Mutating an antibody against a Thiomonas chalcone isomerase family protein

The target is a chalcone isomerase family protein from an unclassified Thiomonas, or possibly one domain of it: MAASTSSSSPCVGRAERQARRGALLDGLACMVWPAFVPRARASVEAGHGAPACVARALPGARLSGSAELRWWGLDIYRAWLWVGPHGLDTSRLGAQAFALELRYARSLRGRDIADKSAELIARLGLGSPAQRRAWHASMRAMFPDVHAGDTLVGLYRPQPQGGGRSRFVFDGRVVGDIEGQDFAQAFFSIWLSPRTSEPALRQALLAGVEQAR

The starting antibody Fv, numbered sequentially along each chain, is: VH: DVQLQESGPSLVKPSQTLSLTCSVTGDSIALNIWSWIRKFPGNRLEYMGYVYYSGDTYYNPSLKSRISITRDTSKNQYYLDLNSVTTEDTATYYCANGHGNYWGQGTLVTVSA VL: DIVLTQSPATLSVTPGNSVSLSCRASQSIDVDLHWYQQKSHESPRLLIKYTDQLESGIPSRFRGRGRGTRFRLSINSVETEDFGMYFCQQSFDYPYTFGGGTKLEIK

Computed backbone of the complex, before any changes:
Amino acid sequence: MAASTSSSSPCVGRAERQARRGALLDGLACMVWPAFVPRARASVEAGHGAPACVARALPGARLSGSAELRWWGLDIYRAWLWVGPHGLDTSRLGAQAFALELRYARSLRGRDIADKSAELIARLGLGSPAQRRAWHASMRAMFPDVHAGDTLVGLYRPQPQGGGRSRFVFDGRVVGDIEGQDFAQAFFSIWLSPRTSEPALRQALLAGVEQAR
Amino acid sequence: DVQLQESGPSLVKPSQTLSLTCSVTGDSIALNIWSWIRKFPGNRLEYMGYVYYSGDTYYNPSLKSRISITRDTSKNQYYLDLNSVTTEDTATYYCANGHGNYWGQGTLVTVSA
Amino acid sequence: DIVLTQSPATLSVTPGNSVSLSCRASQSIDVDLHWYQQKSHESPRLLIKYTDQLESGIPSRFRGRGRGTRFRLSINSVETEDFGMYFCQQSFDYPYTFGGGTKLEIK
Repeated sequence: MAASTSSSSPCVGRAERQARRGALLDGLACMVWPAFVPRARASVEAGHGAPACVARALPGARLSGSAELRWWGLDIYRAWLWVGPHGLDTSRLGAQAFALELRYARSLRGRDIADKSAELIARLGLGSPAQRRAWHASMRAMFPDVHAGDTLVGLYRPQPQGGGRSRFVFDGRVVGDIEGQDFAQAFFSIWLSPRTSEPALRQALLAGVEQAR
Repeated sequence: DVQLQESGPSLVKPSQTLSLTCSVTGDSIALNIWSWIRKFPGNRLEYMGYVYYSGDTYYNPSLKSRISITRDTSKNQYYLDLNSVTTEDTATYYCANGHGNYWGQGTLVTVSA
Repeated sequence: DIVLTQSPATLSVTPGNSVSLSCRASQSIDVDLHWYQQKSHESPRLLIKYTDQLESGIPSRFRGRGRGTRFRLSINSVETEDFGMYFCQQSFDYPYTFGGGTKLEIK
């Protein structure tokens, strides 16, 4: 028996509604300071620690950064990136453990989350057509419907022999695993690739990853 | 409804290759993980290995030099080849999906001279 | 390889009584422990996944608990169809492994 869908690991993360930070600076033209200052902080909201599932799976987990995703003026979710003590090399996501925690701000169907994820992976040009079909089917089967305040954690751990496992945890319960370093590289590139459709979100999530070496 | 069925010889001679087929209906073999498990006399179960939807395989290290798992997505089948068998390979062989909630009926393979 | 040790090897019970079966892992496997039932001449049947999650169609008299290295399967008010072999299986690390089994038999 390999990986299967489950909901037995509690992750204790309290969902909090984030306030949008919308400071506007006039006179900006403003290669000088515009939006990146408010969103570049790698800071934890008061009382926001790593979910229990992250702390157990990623010893020494630390917050790299957090940010909100908005579309058409609507809050979709807040994201936190958790990394190990050695940081994260986004060019080789399958080589290191990390976790992406999403707290949703609105209701979405699990199937719509899966369909959008598959679309974004395809736009990044990642995975063969057969891999993308298999990944899409797996995500559709396991991603839950979410409501405002619900938390979905994507947790990646490499495994011996060059494999790896992406585990999805919904409000503390395992809902499924997807095997393979290729999936982890494809899926988490949605947020972490230099070619992401959301570069400001990427920058904020990676703020705590060491960049000067 | 997913159904798996093993087929192949029930008797194999020592030093030969044991070859089994798992036929799958109700699911596409290209979209899941598929495994082989065997049960020895005396009720010991051994996970032999599996094939990912990418085509990549993982084998139990105890069998690594002898085992091959392959698939034919056009026939919706996957296969076990176990080389150089001995009487200690006598077991009931099962195919199963990666989640472990669908199993074939099992096929007894006896290795004897 | 992660070794799973099941105890007792055989458990005799009168229908209607409750039982508990043990599975111990040689290292922490967090919650990645699954329980199977196998009756004579049948394939293994998944009962519980990820320690405590009942598989669809499995009666609520089956319950799992545990974390780390110690796990238990409980059957409340055993019924005659419950007799057979019970195996634990881990999916924490490759190769995946099974316990040696517990035979549940009528007293």

All structures and binding outcomes here are computed predictions, not measurements.

Design 1. Heavy Y58E has a negative predicted effect relative to the starting antibody. Heavy Tyr58, in CDR-H2, hydrogen bonds to the backbone of target Gly163, whereas the glutamate variant cannot be placed on the target with confidence. A shorter, charged side chain may be unable to reproduce that bond. The starting antibody remains the running best.

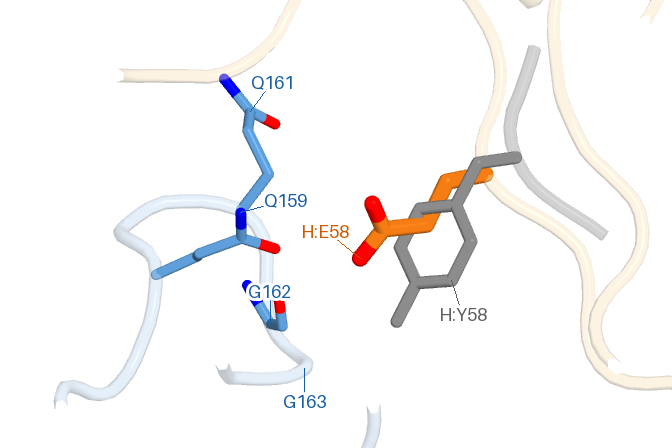
Heavy Y58E beside target Gln159, Gln161, Gly162 and Gly163, with the old side chain in gray, the new one in orange and target residues in blue. Throughout, dashed lines are the polar contacts of just the one model drawn; the text counts only contacts that most of the models share.

Design 2. For heavy I33D/Y53F/T57I, the predicted effect is neutral. Heavy Ile33, in CDR-H1, rests against target Glu179, but aspartate makes no lasting contact. Heavy Phe53, in CDR-H2, keeps the tyrosine's packing against target Ala134 and Trp135 while losing its hydrogen bond to the Glu179 backbone. Heavy position 57 stays out of the interface. Target Arg165 trades a hydrogen bond with the light Phe92 backbone for one with light Tyr96. Gains and losses may cancel, and none of the mutations is kept.

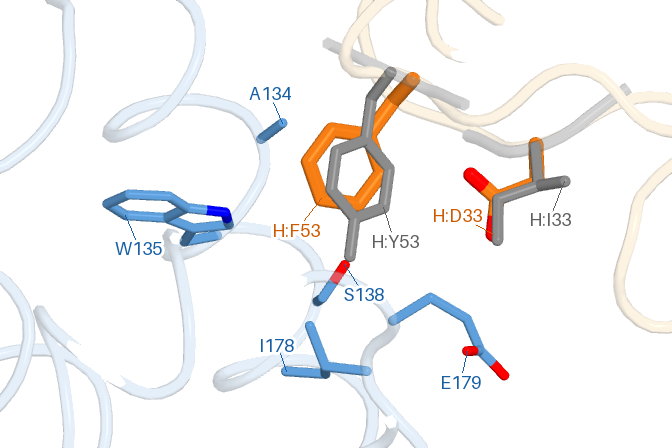
Heavy Y53F and I33D with target Ala134, Trp135, Ser138, Ile178 and Glu179.

Design 3. The predicted effect of light Q53F is negative. Light Gln53, in CDR-L2, only grazes target Arg173 and Val174, yet with phenylalanine the binding mode becomes uncertain. A rigid nonpolar ring may suit this spot less than a flexible amide, although such faint contacts explain little. Glutamine stays.

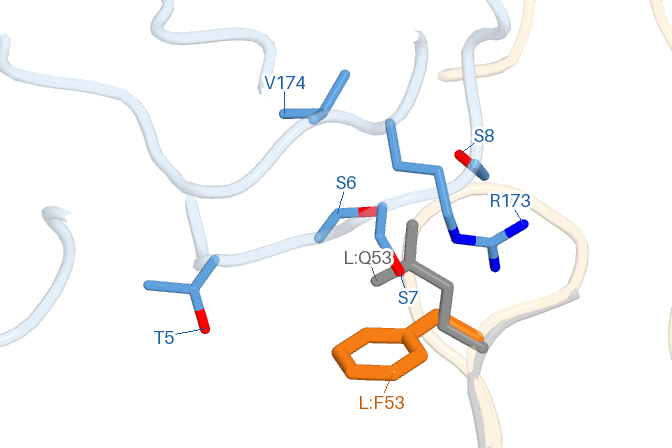
Light Q53F, overlaid on the earlier design's pose, near target Arg173, Val174 and the stretch from Thr5 to Ser8.

Design 4. Heavy Y53W/Y58F with light S91T also gives a negative predicted effect. The original residues all form hydrogen bonds: heavy Tyr53 and Tyr58 to the backbones of target Glu179 and Gly163, and light Ser91, through its own backbone in CDR-L3, to target Arg165. The variant removes both tyrosine hydroxyls and adds bulk at two sites. No reliable complex emerges, so no single mutation can be blamed, and all are dropped.

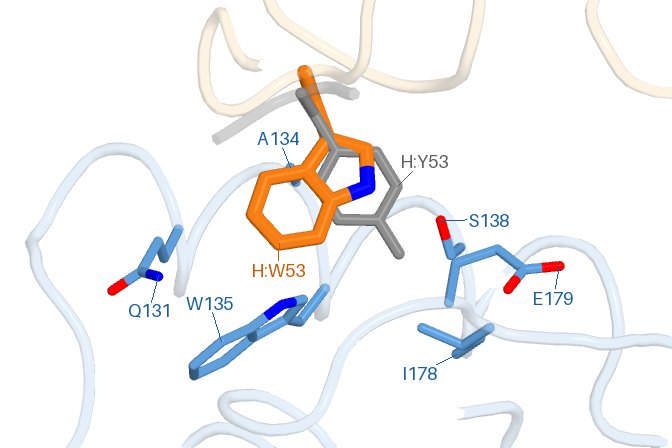
Heavy Y53W among target Gln131, Ala134, Trp135, Ser138, Ile178 and Glu179.

Design 5. With heavy G98Y, the predicted effect is strongly positive. Glycine at this CDR-H3 position has no side chain to offer the target. Tyrosine both lies against target Glu179 and hydrogen bonds to it, and light Asp93 gains a salt bridge with target Arg157. The ring probably fills unused space beside the glutamate, with the hydroxyl supplying a polar partner. This design becomes the running best.

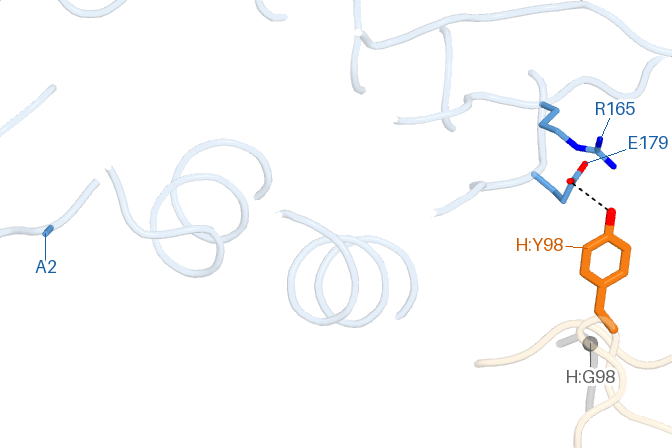
Heavy G98Y with target Ala2, Arg165 and Glu179.

Design 6. Adding heavy D56K has a positive predicted effect. Heavy Asp56, in CDR-H2, has no persistent contact, and the longer lysine just reaches target Gln161 and Gly162. So light a touch hardly accounts for the gain. Reversing the charge may help, but no salt bridge appears at this position. The running best now carries heavy D56K/G98Y.

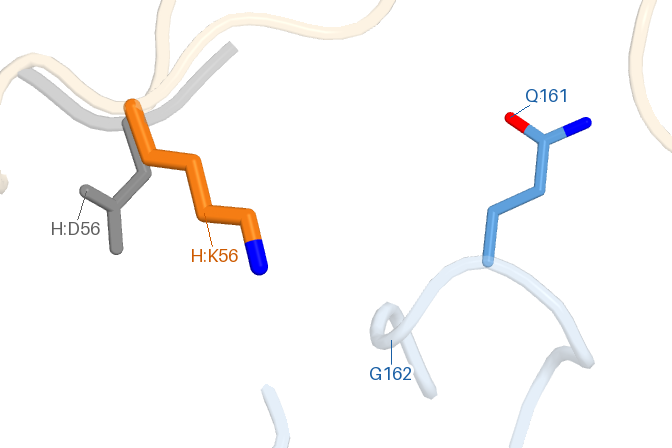
Heavy D56K beside target Gln161 and Gly162.

Design 7. Heavy L31M/I33Y with light F92S has a strongly negative predicted effect. In the running best, heavy Leu31 of CDR-H1 sits against target Ala130, Arg133 and Ala134, heavy Ile33 against target Glu179, and light Phe92 brushes target Gln159 and Arg165. Changing the shapes of all these side chains leaves the antibody without a dependable placement. Their individual effects cannot be separated, and the set is discarded.

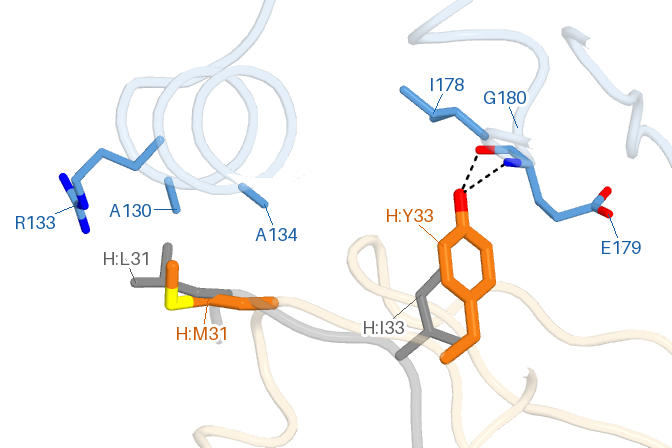
Heavy L31M and I33Y with target Ala130, Arg133, Ala134, Ile178, Glu179 and Gly180.

Design 8. For light Y50D, the predicted effect is large and negative. Light Tyr50, in CDR-L2, lies across target Val174 and Asp177 and hydrogen bonds to the latter. Aspartate removes the ring and would bring a negative charge toward another carboxylate. Either could explain why the variant has no well-defined position on the target. Tyrosine is retained.

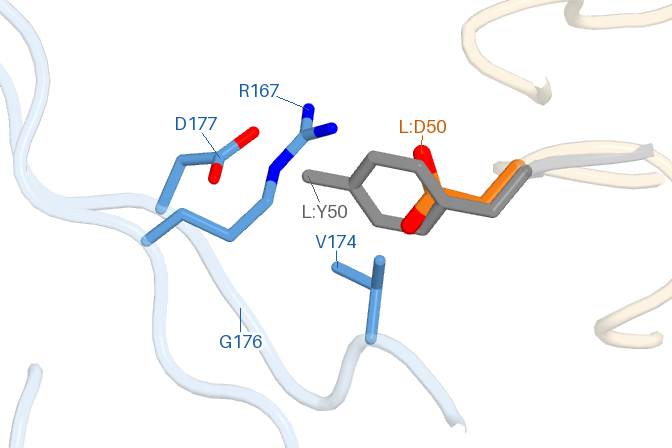
Light Y50D, overlaid on the earlier design's pose, with target Arg167, Val174, Gly176 and Asp177.

Design 9. Light Y50F likewise produces a strongly negative predicted effect. Phenylalanine preserves the ring and adds no charge, yet the binding mode is again uncertain. Since only the hydroxyl is missing, the hydrogen bond to target Asp177 appears to be central to this contact. The running best is unchanged.

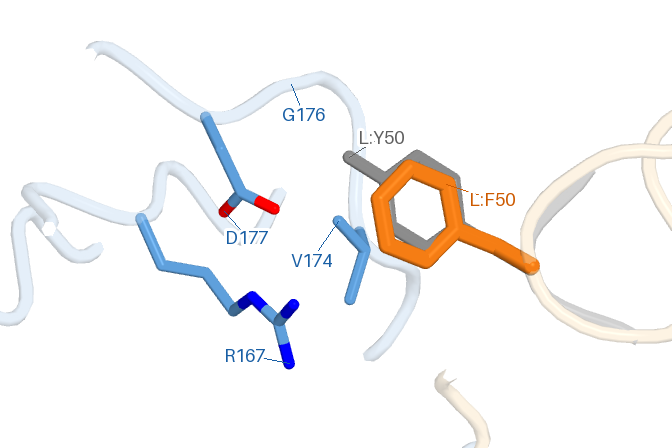
Light Y50F, superimposed on the earlier design's pose, near target Arg167, Val174, Gly176 and Asp177.

Design 10. The predicted effect of light V31F is strongly negative. Light Val31, in CDR-L1, makes only glancing contact with target Val174, and the phenylalanine variant yields no trustworthy complex. The ring may be too large for a position between light Asp30 and Asp32, which form salt bridges with target arginines. The mutation is dropped.

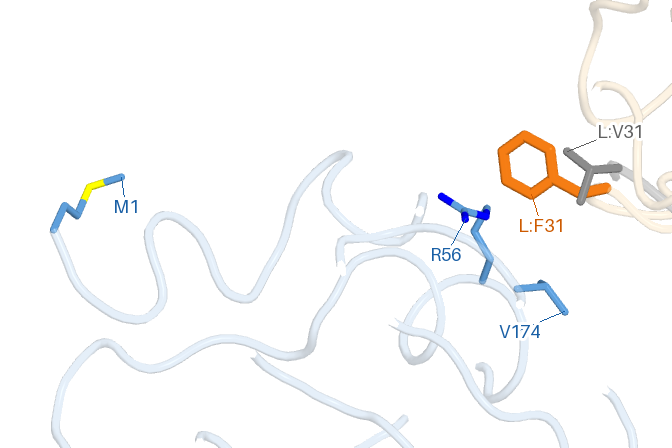
Light V31F with target Met1, Arg56 and Val174.

Design 11. Heavy I33F has a large negative predicted effect. Phenylalanine still packs against target Glu179, but the antibody shifts. Heavy Tyr50 loses its hydrogen bond to that glutamate, and heavy Tyr52 loses both its packing there and its bond to the backbone. A new salt bridge from heavy Lys56 to target Asp182, and packing of light Asp30 against target Arg56, evidently do not compensate. The ring seems to displace polar partners of Glu179 without replacing them, and it is not kept.

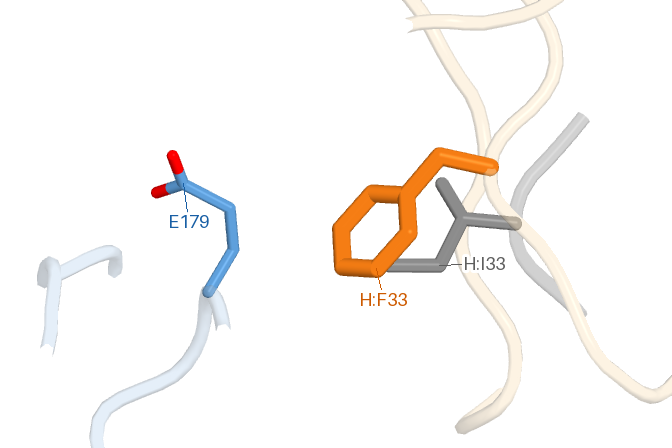
Heavy I33F beside target Glu179.

Design 12. Heavy Y53F, this time alone, gives a strongly negative predicted effect. Tyrosine and phenylalanine both rest against target Ala134 and Trp135, so the contacts do not explain the loss. The same mutation was part of a neutral combination in design 2, which suggests that its cost depends on the surrounding sequence. Tyrosine stays.

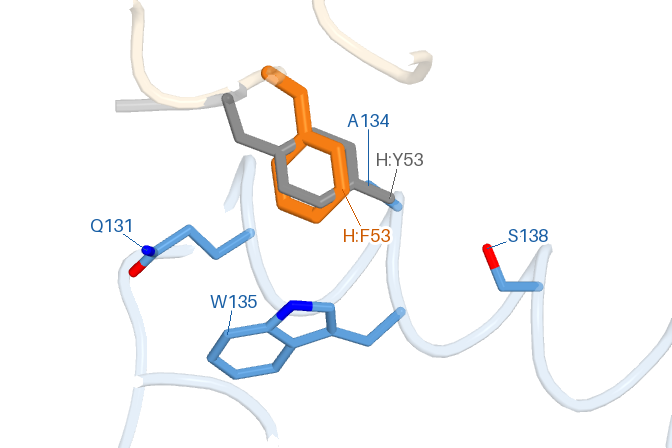
Heavy Y53F with target Gln131, Ala134, Trp135 and Ser138.

Design 13. For heavy I33R/H99Y with light D30Q, the predicted effect is negative. Heavy Arg33 adds a salt bridge to the existing packing against target Glu179. Both it and heavy Tyr99 hydrogen bond to the backbone of target Asp177, a residue the CDR-H3 histidine only skimmed. Light Gln30, however, merely leans on target Arg56, where aspartate formed a salt bridge. The antibody shifts and gains some contacts elsewhere, but heavy Tyr52 and Tyr98 lose their packing against target Gly180 and Glu179, respectively. These losses may outweigh the new bonds, and the set is left behind.

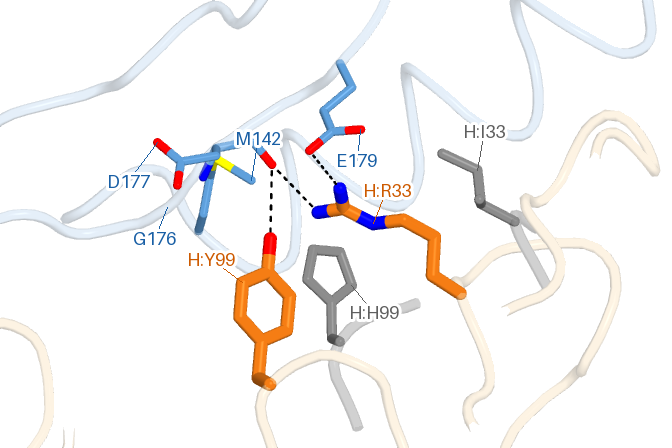
Heavy H99Y and I33R with target Met142, Gly176, Asp177 and Glu179.

Design 14. Heavy Y53E with light V31M/D93L has a strongly negative predicted effect. Glutamate replaces the ring that covers target Ala134 and Trp135, while the light-chain mutations alter marginal contacts with target Val174 and Gln159. A charge on that nonpolar patch is a plausible cause, but the complex is too uncertain to show it, and the other mutations may contribute. None is carried forward.

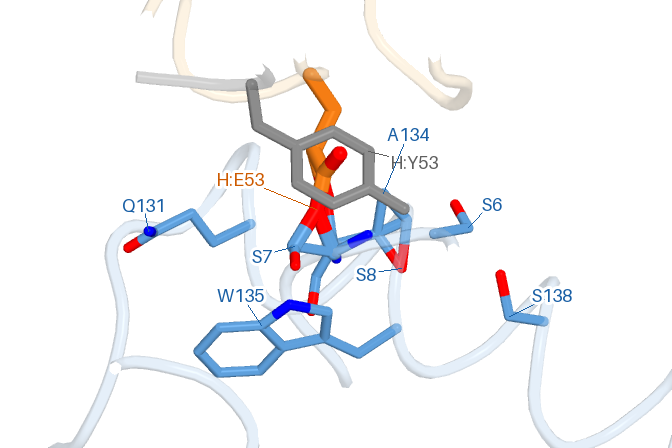
Heavy Y53E with target Gln131, Ala134, Trp135, Ser138 and the stretch from Ser6 to Ser8.

Design 15. With light Y50S, the predicted effect is strongly negative. Serine has a hydroxyl but holds no contact with target Val174 or Asp177. The antibody moves, light Asp32 comes close to the like charge of target Asp177, and heavy Tyr50 loses its bond to target Glu179. Heavy Tyr98 and light Tyr96 do gain hydrogen bonds to target Arg165. Together with designs 8 and 9, this suggests that light position 50 needs both the hydroxyl and the ring that delivers it. Tyrosine remains.

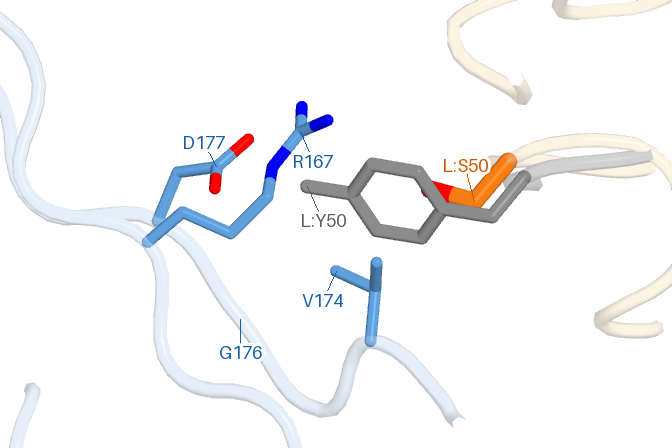
Light Y50S with target Arg167, Val174, Gly176 and Asp177.

Design 16. The predicted effect of heavy I33Y with light V31I/D93N is positive. Heavy Tyr33 keeps the packing against target Glu179 and adds a hydrogen bond to its backbone. Light Ile31 faintly touches target Arg56 and Arg167 as well as Val174. Light Asn93, whose predecessor only brushed target Gln159, hydrogen bonds to target Arg157 and rests against Pro160. As the antibody shifts, light Asp30, Gln53 and Phe92 gain contacts with target Arg56, Arg173 and Arg157, respectively.

Heavy Tyr50 and Tyr52 lose their hydrogen bonds to target Glu179, as in design 11, but tyrosine at heavy position 33 supplies a replacement that phenylalanine cannot. That mutation was also present in design 7, however, so the credit belongs to the combination. This design becomes the running best.

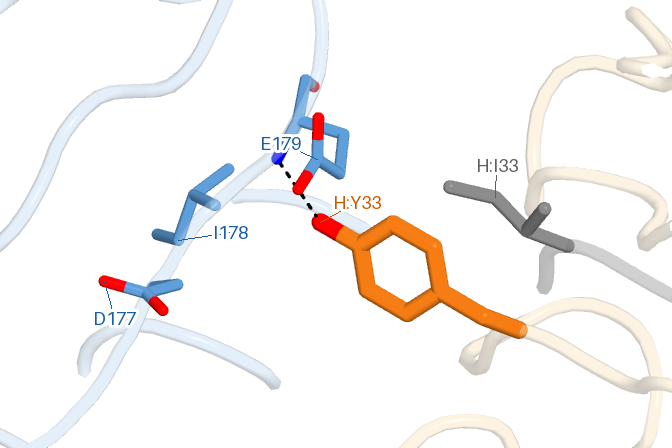
Heavy I33Y with target Asp177, Ile178 and Glu179.

Design 17. Heavy Y98M has a neutral predicted effect. Methionine preserves the packing against target Glu179 but loses the hydrogen bond, while heavy Lys56 gains a salt bridge with target Asp182. Filling the space may matter more here than the hydroxyl, or the new bridge may offset its loss. The running best keeps tyrosine.

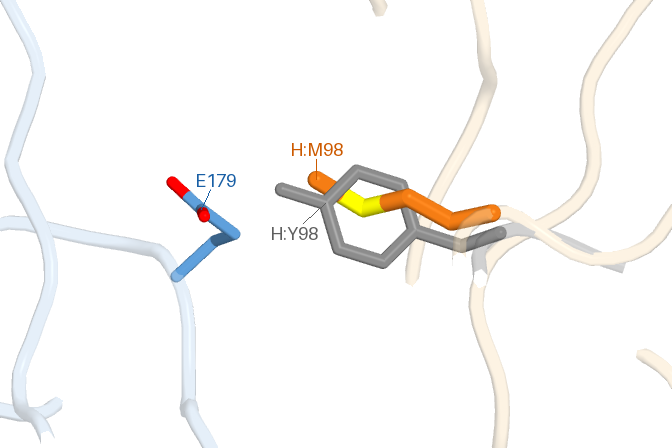
Heavy Y98M beside target Glu179.

The best design overall is design 16, carrying heavy I33Y/D56K/G98Y and light V31I/D93N. Its interface is modelled with confidence, and its predicted binding is far better than that of the starting antibody.

Its sequence is: VH: DVQLQESGPSLVKPSQTLSLTCSVTGDSIALNYWSWIRKFPGNRLEYMGYVYYSGKTYYNPSLKSRISITRDTSKNQYYLDLNSVTTEDTATYYCANYHGNYWGQGTLVTVSA VL: DIVLTQSPATLSVTPGNSVSLSCRASQSIDIDLHWYQQKSHESPRLLIKYTDQLESGIPSRFRGRGRGTRFRLSINSVETEDFGMYFCQQSFNYPYTFGGGTKLEIK

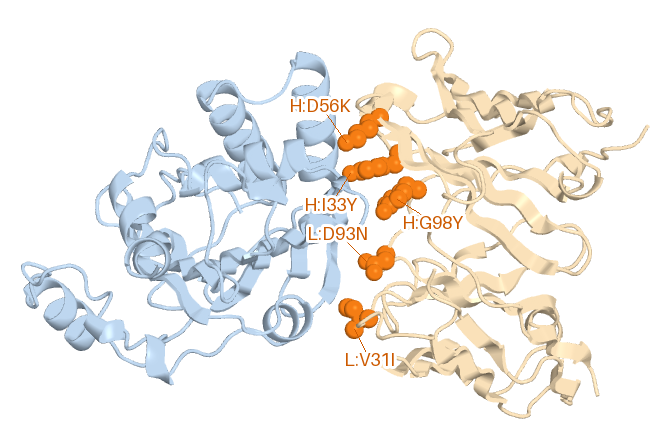
The whole final complex, with the target in pale blue, the antibody in pale orange and the side chains that differ from the start as orange spheres.

The predictions favor a binder that surrounds target Glu179 and grips the neighboring Asp177. Heavy position 98 benefits from a substantial side chain against Glu179, with tyrosine and methionine about equal, and heavy Tyr33 adds a backbone bond as part of a favorable combination. Light position 50 calls for tyrosine, combining packing against target Val174 with a hydrogen bond to Asp177. On the target helix, heavy Leu31 covers Arg133 and Ala134, while heavy Tyr53 covers Ala134 and Trp135 and, in the final complex, hydrogen bonds to the tryptophan. Lysine is preferred to aspartate at heavy position 56, for reasons the contacts leave open.

The target's arginines are met by acidic and polar groups on the light chain. Light Asp30 pairs with target Arg56, light Asp32 with target Arg165 and Arg167, and light Asn93 with target Arg157, although none of these residues was mutated alone.

The predictions disfavor phenylalanine at heavy position 33 and light positions 31 and 53, glutamate at heavy position 58, and removing the hydroxyl from light Tyr50 or heavy Tyr53. They favor additions that fill open space while leaving the acidic target residues with their hydrogen-bonding partners.